The CooT family nickel-binding protein of a Candidatus Bathyarchaeota archaeon posed a problem of mixed chemistry. Its strands and loops set hydrophobic side chains among charged ones, so an antibody Fv had to cover nonpolar surface without burying unpaired charges.

Target: MCLLKVYVDNPKTGERKLIADNVALIAIDGGNIRILNVEAEEKTLQNMRLTLIDALNSTVILEHSRIV

Starting Fv: VH: QVQLPESGPRLVKPSETLSLTCSVSGESISSRNFGGTWIRQHPGKGLEWIGNIYANGRTNYSPSLKTRLTISIDTSKNQFYLRLNSATAADTAVYYCARESEYSDRSRGYYDFSVVWGQGTTVTVSS VL: DIVMTQSPLSLPVTPGEPASISCRSSQSLVDEFDFILLDWYLQKPGQSPQLLIYLASDRASGVPDRFSGSGSGTYFTLKISRVEAEDVGVYYCMQVLQLPFTFGQGTKVEIK

This is the structural model for those sequences.
């Protein structure tokens, strides 16, 4: 079973940075994206928009957004 | 061509509520890429950010104003609003609304951010 | 609050010559994902402000390429490679990293 990898893309450069792996949950709540891994470690991200879920590769892509 | 006329009473008495409307034309404010912002400029001074609102209704307020401040949106009328309670002479300013929008296309590595401001309206708080 | 300090406050210019405006922030404007959350605006006489530069260095649509932005951390520069008469007005930097968002005090550019 493959858990999610979460990346942030830089829309200007196309650079992609891994910010979390082994992610079990992603919740979108009021302009916040909460990421929870299997060890119950949590990251809360602001100014991010979810742009892609690639289920076959267990990958989630976020982008910076000025308007969330 | 997006336009954002501000409207509301130009003279407000002390202790009363300052209320302004930003009417957006040329695009829908229910777009997921919409941000509405209020800014003011005191006489002879620079710019002061007041607060913003997004299409989903989420707001951010300047801490110095937040106890008196409400920003709201009505997507069916394509308008967003400023309400500032308990006005004082210190609230005399030119008030601007602004629309922020962004667009990205990951397949082309393209990103664009734009801001359009209204023409501004002068509000005077005086007896 | 993040304090934004511009220099100079007044900048007389001659058309055809370069101009440079600086902006300093009281804290770094680089976020945890390396985005630089600094914008530049121009308010021409009698007009509303217009966006020139966002993310420290990106020109807004329709802005001439004689305008360029640079800098990171706490020090930022707006440059006009060859000033034109239409470039007069008050230039503001604005940080959008941390609430409340704040502007510099403005730099008035005028033809000498």
């Amino acid at each position: 079973m493959c858990l999610l990898k979460v990346y942030v893309d830089n829309p200007k450069t196309g650079e992609r940075k891994l910010i979390a792996d082994n992610v079990a949950l992603i919740a979108i709540d009021g302009g916040n994206i909460r990421i929870l891994n299997v060890e119950a470690e949590e990251k809360t991200l602001q100014n991010m928009r979810l742009t892609l879920i690639d289920a076959l590769n267990s990958t989630v892509i976020l982008e910076h957004s000025r308007i969330v | 061509q997006v336009q954002l006329p501000e409207s509301g009473p130009r003279l407000v008495k002390p202790s009363e509520t300052l209320s302004l409307t930003c009417s957006v034309s040329g695009e829908s404010i229910s777009s997921r890429n919409f941000g509405g912002t209020w800014i003011r400029q005191h006489p002879g001074k620079g710019l002061e950010w007041i607060g913003n609102i997004y299409a989903n209704g989420r707001t951010n307020y300047s801490p110095s104003l937040k106890t008196r401040l409400t920003i709201s949106i009505d997507t069916s009328k394509n308008q967003f609003y400023l309400r500032l309670n308990s006005a004082t002479a210190a609230d005399t300013a030119v008030y601007y609304c602004a629309r922020e929008s962004e667009y990205s296309d990951r397949s082309r590595g393209y990103y664009d951010f734009s801001v359009v401001w209204g023409q501004g309206t002068t509000v005077t708080v005086s007896s | 609050d993040i304090v934004m300090t511009q220099s100079p406050l007044s900048l007389p210019v001659t058309p055809g010559e370069p101009a440079s405006i600086s902006c300093r922030s009281s804290q770094s404007l680089v976020d945890e994902f390396d985005f630089i959350l600094l914008d530049w605006y121009l308010q021409k006489p009698g007009q509303s402000p217009q966006l020139l530069i966002y993310l420290a260095s990106d020109r807004a649509s329709g802005v001439p390429d004689r305008f360029s932005g640079s800098g990171s951390g706490t020090y930022f520069t707006l440059k006009i490679s060859r000033v034109e008469a239409e470039d007069v007005g008050v230039y503001y930097c604005m940080q959008v990293l941390q609430l409340p968002f704040t502007f510099g005090q403005g730099t008035k550019v005028e033809i000498k």

All structures and binding outcomes here were computed predictions, and none was measured. Each chain is numbered sequentially, not by an antibody convention. Antibody residues are marked heavy or light, and unmarked residues belong to the target. Each mutant was made from the template, the best design up to that point.

## Mutant 1

The mutations were heavy Asn33Ala, Tyr54Phe and Arg58Asn. Originally, the asparagine grazed target Ile67, the tyrosine lay against Ile67 and Val68, and the arginine hydrogen-bonded to the Gly30 and Val68 backbones.

The mutant came out about level in the prediction, and the template stayed. Heavy Phe54 preserved the packing while heavy Asn58 lost the hydrogen bonds, suggesting that neither the hydroxyl nor those bonds were essential.

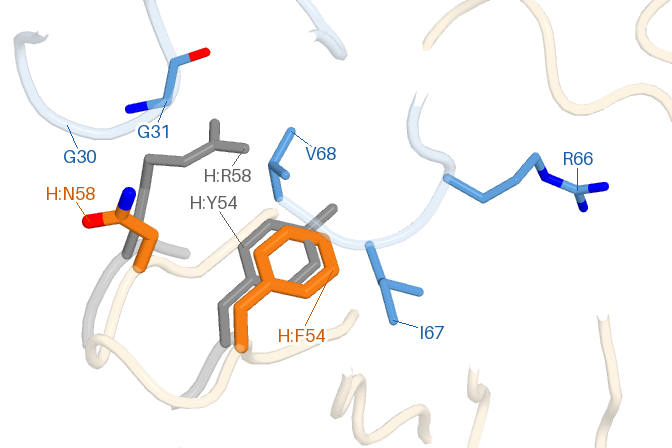
Heavy Tyr54Phe and Arg58Asn are shown near target Gly30, Ile67 and Val68, with old side chains gray, new ones orange and target residues blue. Here and below, any dashes link polar atoms that lie close in one sampled model; some don't hold up in repeat predictions, and the text doesn't count them.

## Mutant 2

Heavy Gly35Asp, Tyr54Ile and Phe113Met all bordered target Ile67. The glycine had brushed it, the tyrosine had covered it and Val68, and the phenylalanine had pressed against it and Arg66.

This combination was inferior by the score and gave no reliable pose. Removing aromatic rings and adding charge near a hydrophobic residue were both plausible costs.

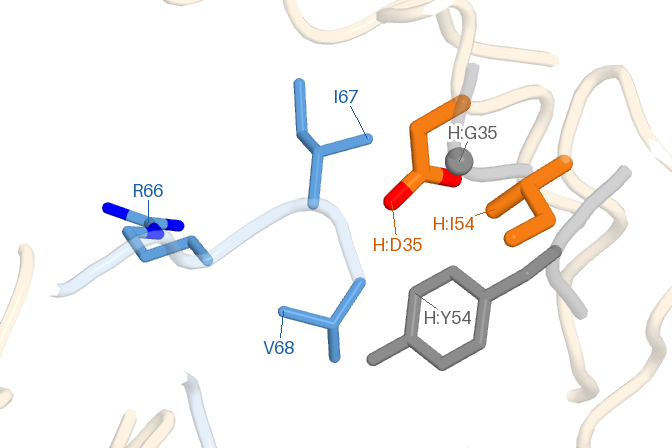
Heavy Tyr54Ile and Gly35Asp are shown with target Arg66, Ile67 and Val68.

## Mutant 3

Heavy Tyr54Phe and Phe113Met altered the same rings around target Ile67, while light Phe35Tyr changed one resting on Asn10 and His64.

The mutant came out behind, with its placement uncertain. Heavy Phe113Met, shared with mutant 2, became a suspect, although it was never tested alone.

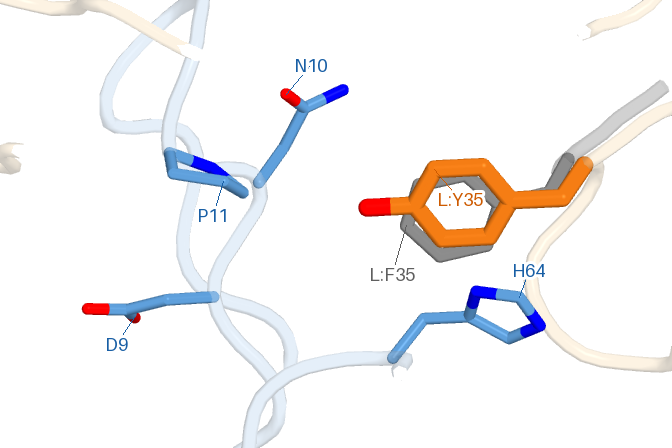
Light Phe35Tyr is shown beside target Asn10, Pro11 and His64.

## Mutant 4

Heavy Ser101Trp accompanied light Glu32Trp and Asp39Gln. The serine had skimmed target Ile67, and the glutamate Lys17 and Leu45; the aspartate had formed a salt bridge with Arg66.

The prediction put this mutant far behind. No dependable pose emerged, but the missing charge pair or the bulky tryptophans could have been responsible.

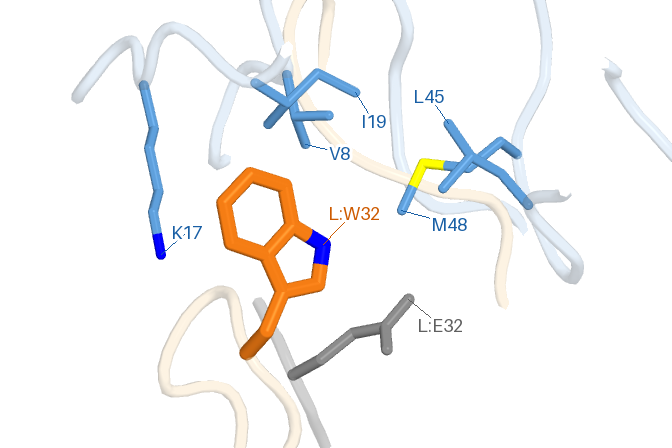
Light Glu32Trp is overlaid on the template's pose near target Lys17, Ile19 and Leu45.

## Mutant 5

Heavy Gly35Tyr, heavy Arg58Lys and light Phe35Met replaced, respectively, a glancing contact with Ile67, hydrogen bonds to Gly30 and Val68, and packing against Asn10 and His64.

The score was essentially unchanged, so the template remained. In a shifted pose, heavy Tyr35 met Ile67, light Met35 met Pro11 and His64, and heavy Lys58 had no stable partner. New light-chain hydrogen bonds may have offset the losses.

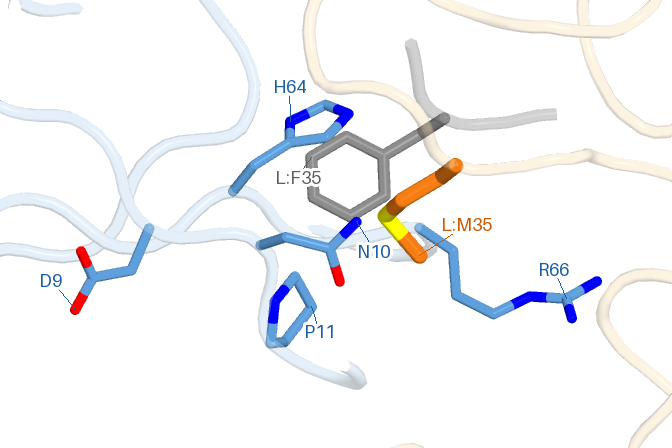
Light Phe35Met is shown with target Asn10, Pro11 and His64.

## Mutant 6

Heavy Glu100Tyr replaced a side chain lying against Ile67, and light Leu37Tyr one that just reached His64.

The pair proved inferior by the score. Crowding by either ring was conceivable, but without a trustworthy pose the cause remained open.

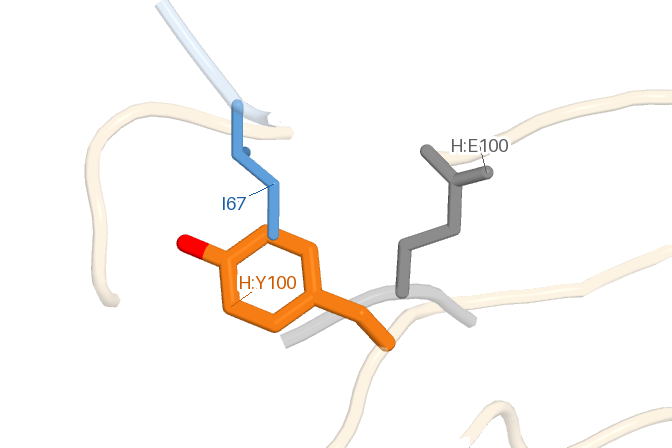
Heavy Glu100Tyr is overlaid on the template's pose beside target Ile67.

## Mutant 7

Heavy Phe34Trp, heavy Tyr111Leu and light Phe35His changed rings that had, in turn, grazed Ile67, rested on Pro11, and covered Asn10 and His64.

This mutant fell behind in the prediction. The pose moved, and although light His35 hydrogen-bonded to the Asp9 backbone, neither new heavy residue kept a steady contact. Heavy Glu102 also released Ser65. The losses apparently outweighed the new contacts.

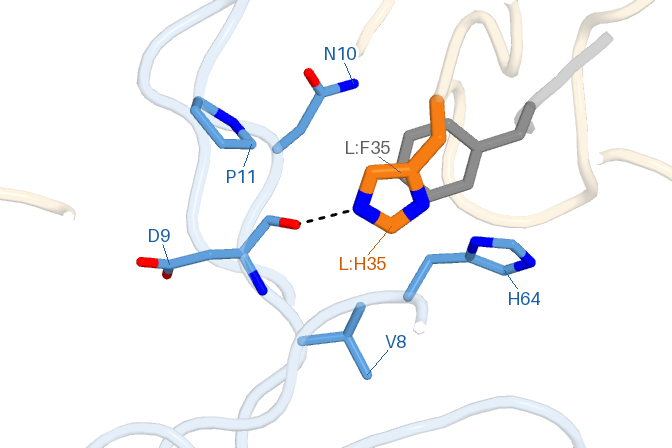
Light Phe35His is shown near target Asp9, Asn10 and His64.

## Mutant 8

The mutations were heavy Asn33Phe, Ser101Leu and Glu102Asp. The first two sites had only brushed target Ile67, whereas the glutamate had paired with Arg49, hydrogen-bonded to Ser65 and the Arg66 backbone, and lain against Ile67.

By the score the mutant was inferior, and its pose was unresolved. Either the added bulk or the shorter acid could have disturbed this network.

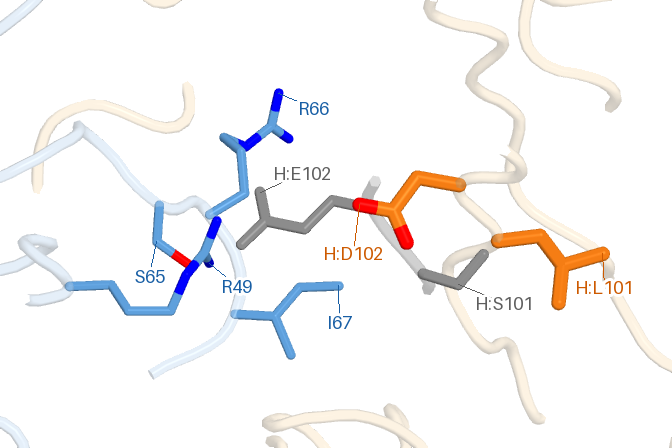
Heavy Glu102Asp and Ser101Leu are overlaid on the template's pose near target Arg49, Ser65 and Ile67.

## Mutant 9

Heavy Arg58Thr removed the hydrogen-bond donor to Gly30 and Val68, and heavy Phe113Tyr added a hydroxyl to the ring against Arg66 and Ile67.

The result was a near tie, and the starting design remained the template. Heavy Thr58 scarcely reached Gly30, while heavy Tyr113 both packed and hydrogen-bonded with Arg66, perhaps compensating.

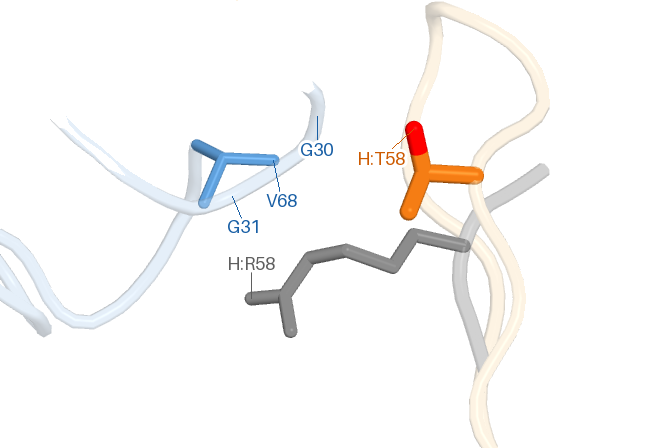
Heavy Arg58Thr is shown with target Gly30, Gly31 and Val68.

## Mutant 10

Light Leu37Tyr was paired with light Asp58Tyr. The leucine had made marginal contact with His64, and the aspartate a salt bridge with Lys12.

The mutant came out ahead and became the template. Light Tyr37 lay against Asn47 and His64 and hydrogen-bonded to the latter, while light Tyr58 rested on Lys12. These gains seemingly outweighed the loss of the salt bridge and of packing between light Val96 and Arg66. In hindsight, heavy Glu100Tyr was the likelier liability in mutant 6.

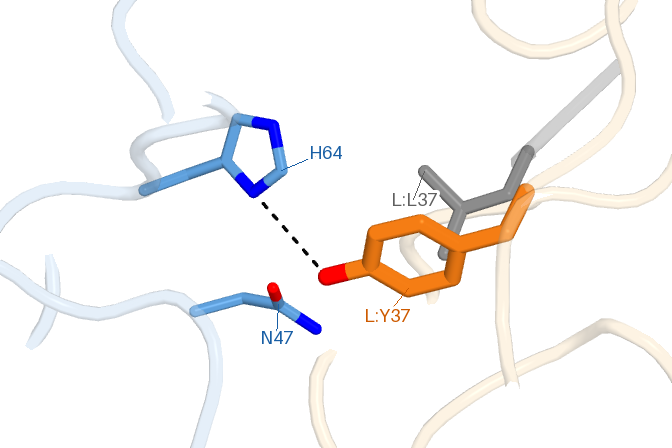
Light Leu37Tyr is shown beside target Asn47 and His64.

## Mutant 11

Heavy Arg106Ser and light Asp39Leu removed the salt-bridge partners of Asp9 and Arg66, and light Leu55Asp replaced a nonpolar contact with His64.

This set was far inferior by the score and could not be placed reliably. As in mutant 4, losing light Asp39 was a likely, though unisolated, cause.

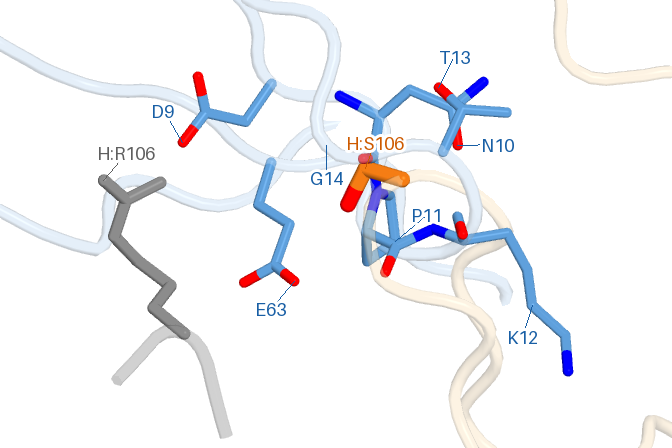
Heavy Arg106Ser is overlaid on the template's pose near target Asp9, Pro11 and Glu63.

## Mutant 12

Heavy Gly35Ala, heavy Glu102Asp and light Phe35Trp came together. The glycine had grazed Ile67, the glutamate had engaged Ser65 through Ile67, and the phenylalanine had covered Asn10, Pro11 and His64.

The mutant was superior by the score, and all three mutations were carried forward. Heavy Ala35 packed against Ile67, heavy Asp102 kept the hydrogen bonds and restored a salt bridge to Arg49, and light Trp35 lay on His64. A snugger fit around Ile67 may have helped, and the shorter acid now seemed an insufficient explanation for mutant 8.

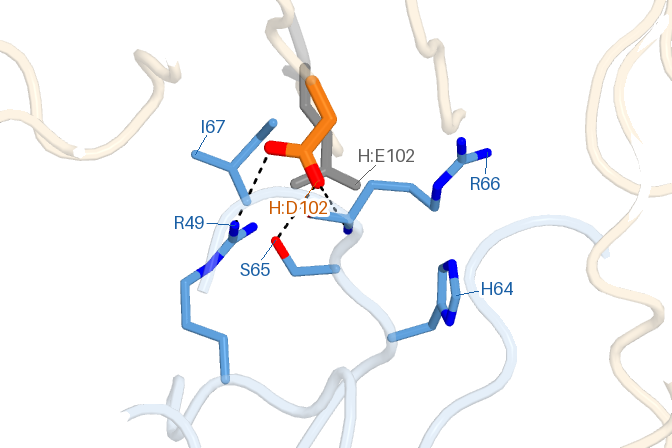
Heavy Glu102Asp is shown with target Arg49, Ser65, Arg66 and Ile67.

## Mutant 13

Heavy Arg58Gln, heavy Ser104Asn and light Tyr54Asp were combined. The arginine had hydrogen-bonded to Gly30 and Val68, and the serine to Glu63; the framework tyrosine had skirted Lys12 and Arg66.

The mutant came out far behind. Yet light Asp54 formed salt bridges with Lys12 and Arg66, heavy Asn104 retained the Glu63 bond, and heavy Gln58 lost only bonds that had earlier seemed dispensable. The contacts did not explain so large a drop.

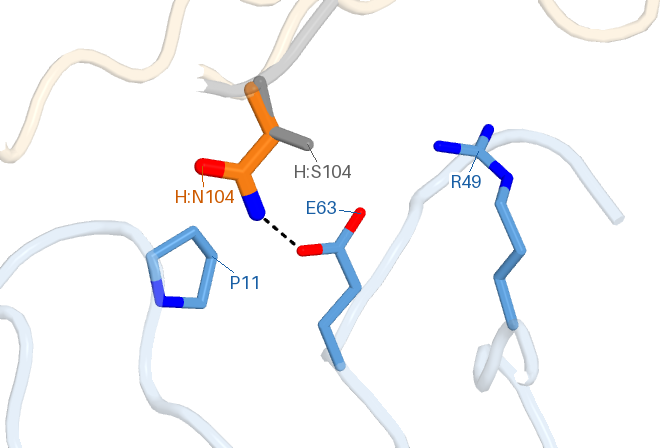
Heavy Ser104Asn is shown near target Pro11, Arg49 and Glu63.

## Mutant 14

Heavy Tyr103Thr changed a residue without a stable target partner, heavy Gly109Leu one grazing Pro11 and Lys12, and light Tyr58Val one resting on Lys12.

The prediction placed this mutant ahead, making it the template. Heavy Leu109 reached Thr13, and heavy Ser104 and heavy Arg106 closed onto Pro11. Heavy Thr103 remained unengaged, light Val58 only brushed Lys12, and heavy Asp102 lost its salt bridge. Better coverage of the Pro11 loop probably outweighed these losses.

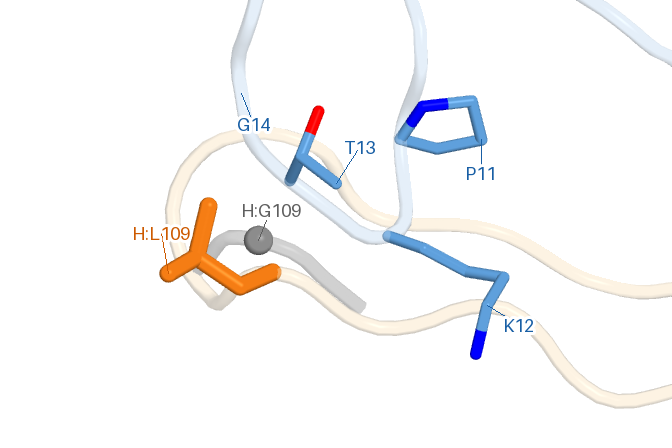
Heavy Gly109Leu is shown beside target Pro11, Lys12 and Thr13.

## Mutant 15

Heavy Tyr54Ile replaced the ring over Ile67 and Val68, and heavy Ser101Leu enlarged a residue at the edge of Ile67.

The pair was inferior by the score and was not retained. Both sites kept their contacts, but heavy Asp102 left Ile67, and heavy Tyr111 and light Tyr37 lost interactions with Arg66, suggesting an indirect disturbance.

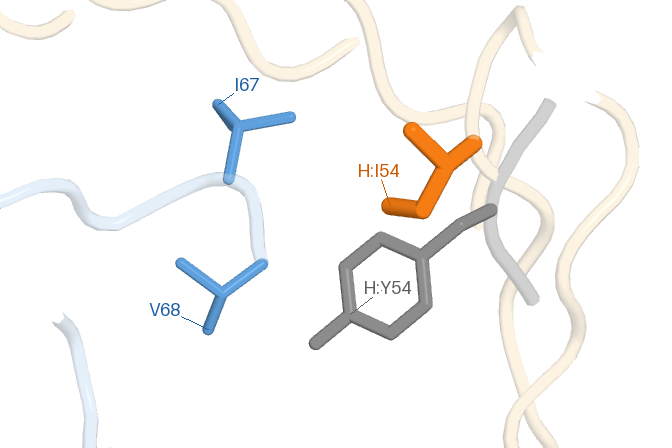
Heavy Tyr54Ile is shown with target Ile67 and Val68.

## What the predictions favored

Mutant 14 was the best overall, far superior to the start by the score, although its interface was predicted with only moderate confidence. It carried heavy Gly35Ala, Glu102Asp, Tyr103Thr and Gly109Leu, with light Phe35Trp, Leu37Tyr and Asp58Val.

Final Fv: VH: QVQLPESGPRLVKPSETLSLTCSVSGESISSRNFAGTWIRQHPGKGLEWIGNIYANGRTNYSPSLKTRLTISIDTSKNQFYLRLNSATAADTAVYYCARESDTSDRSRLYYDFSVVWGQGTTVTVSS VL: DIVMTQSPLSLPVTPGEPASISCRSSQSLVDEFDWIYLDWYLQKPGQSPQLLIYLASVRASGVPDRFSGSGSGTYFTLKISRVEAEDVGVYYCMQVLQLPFTFGQGTKVEIK

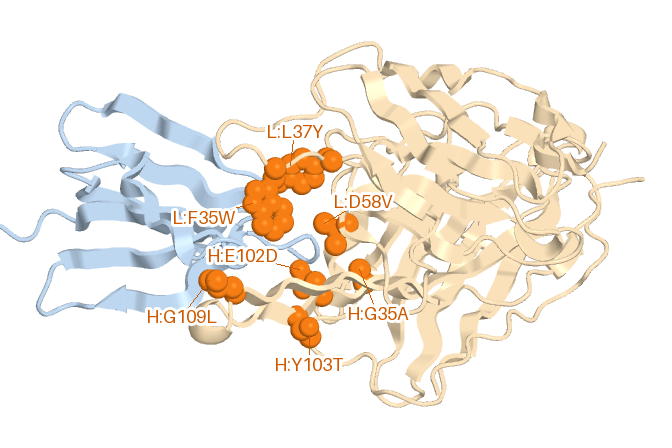
The final complex is shown with the target pale blue, the antibody pale orange and side chains differing from the start as orange spheres.

The predictions favored enclosing the target's C-terminal residues. Arg66 was served by an acid at light 39 and an aromatic ring at heavy 113, Ile67 by a ring at heavy 54 and an uncharged residue at heavy 35, and Ser65 by a hydrogen-bonding acid at heavy 102. Aromatics at light 33, 35 and 37 covered the hydrophobic strand surface and the surroundings of His64. Heavy Arg106 paired with Asp9, while heavy Leu109 and heavy Tyr111 covered the Pro11 loop.

Because mutations always came in groups, individual liabilities remained inferences. The predictions argued against neutralizing light Asp39, making heavy 54 or 113 aliphatic, and enlarging heavy 100 or 101. Extra salt bridges did not ensure improvement, whereas every advance included new close packing.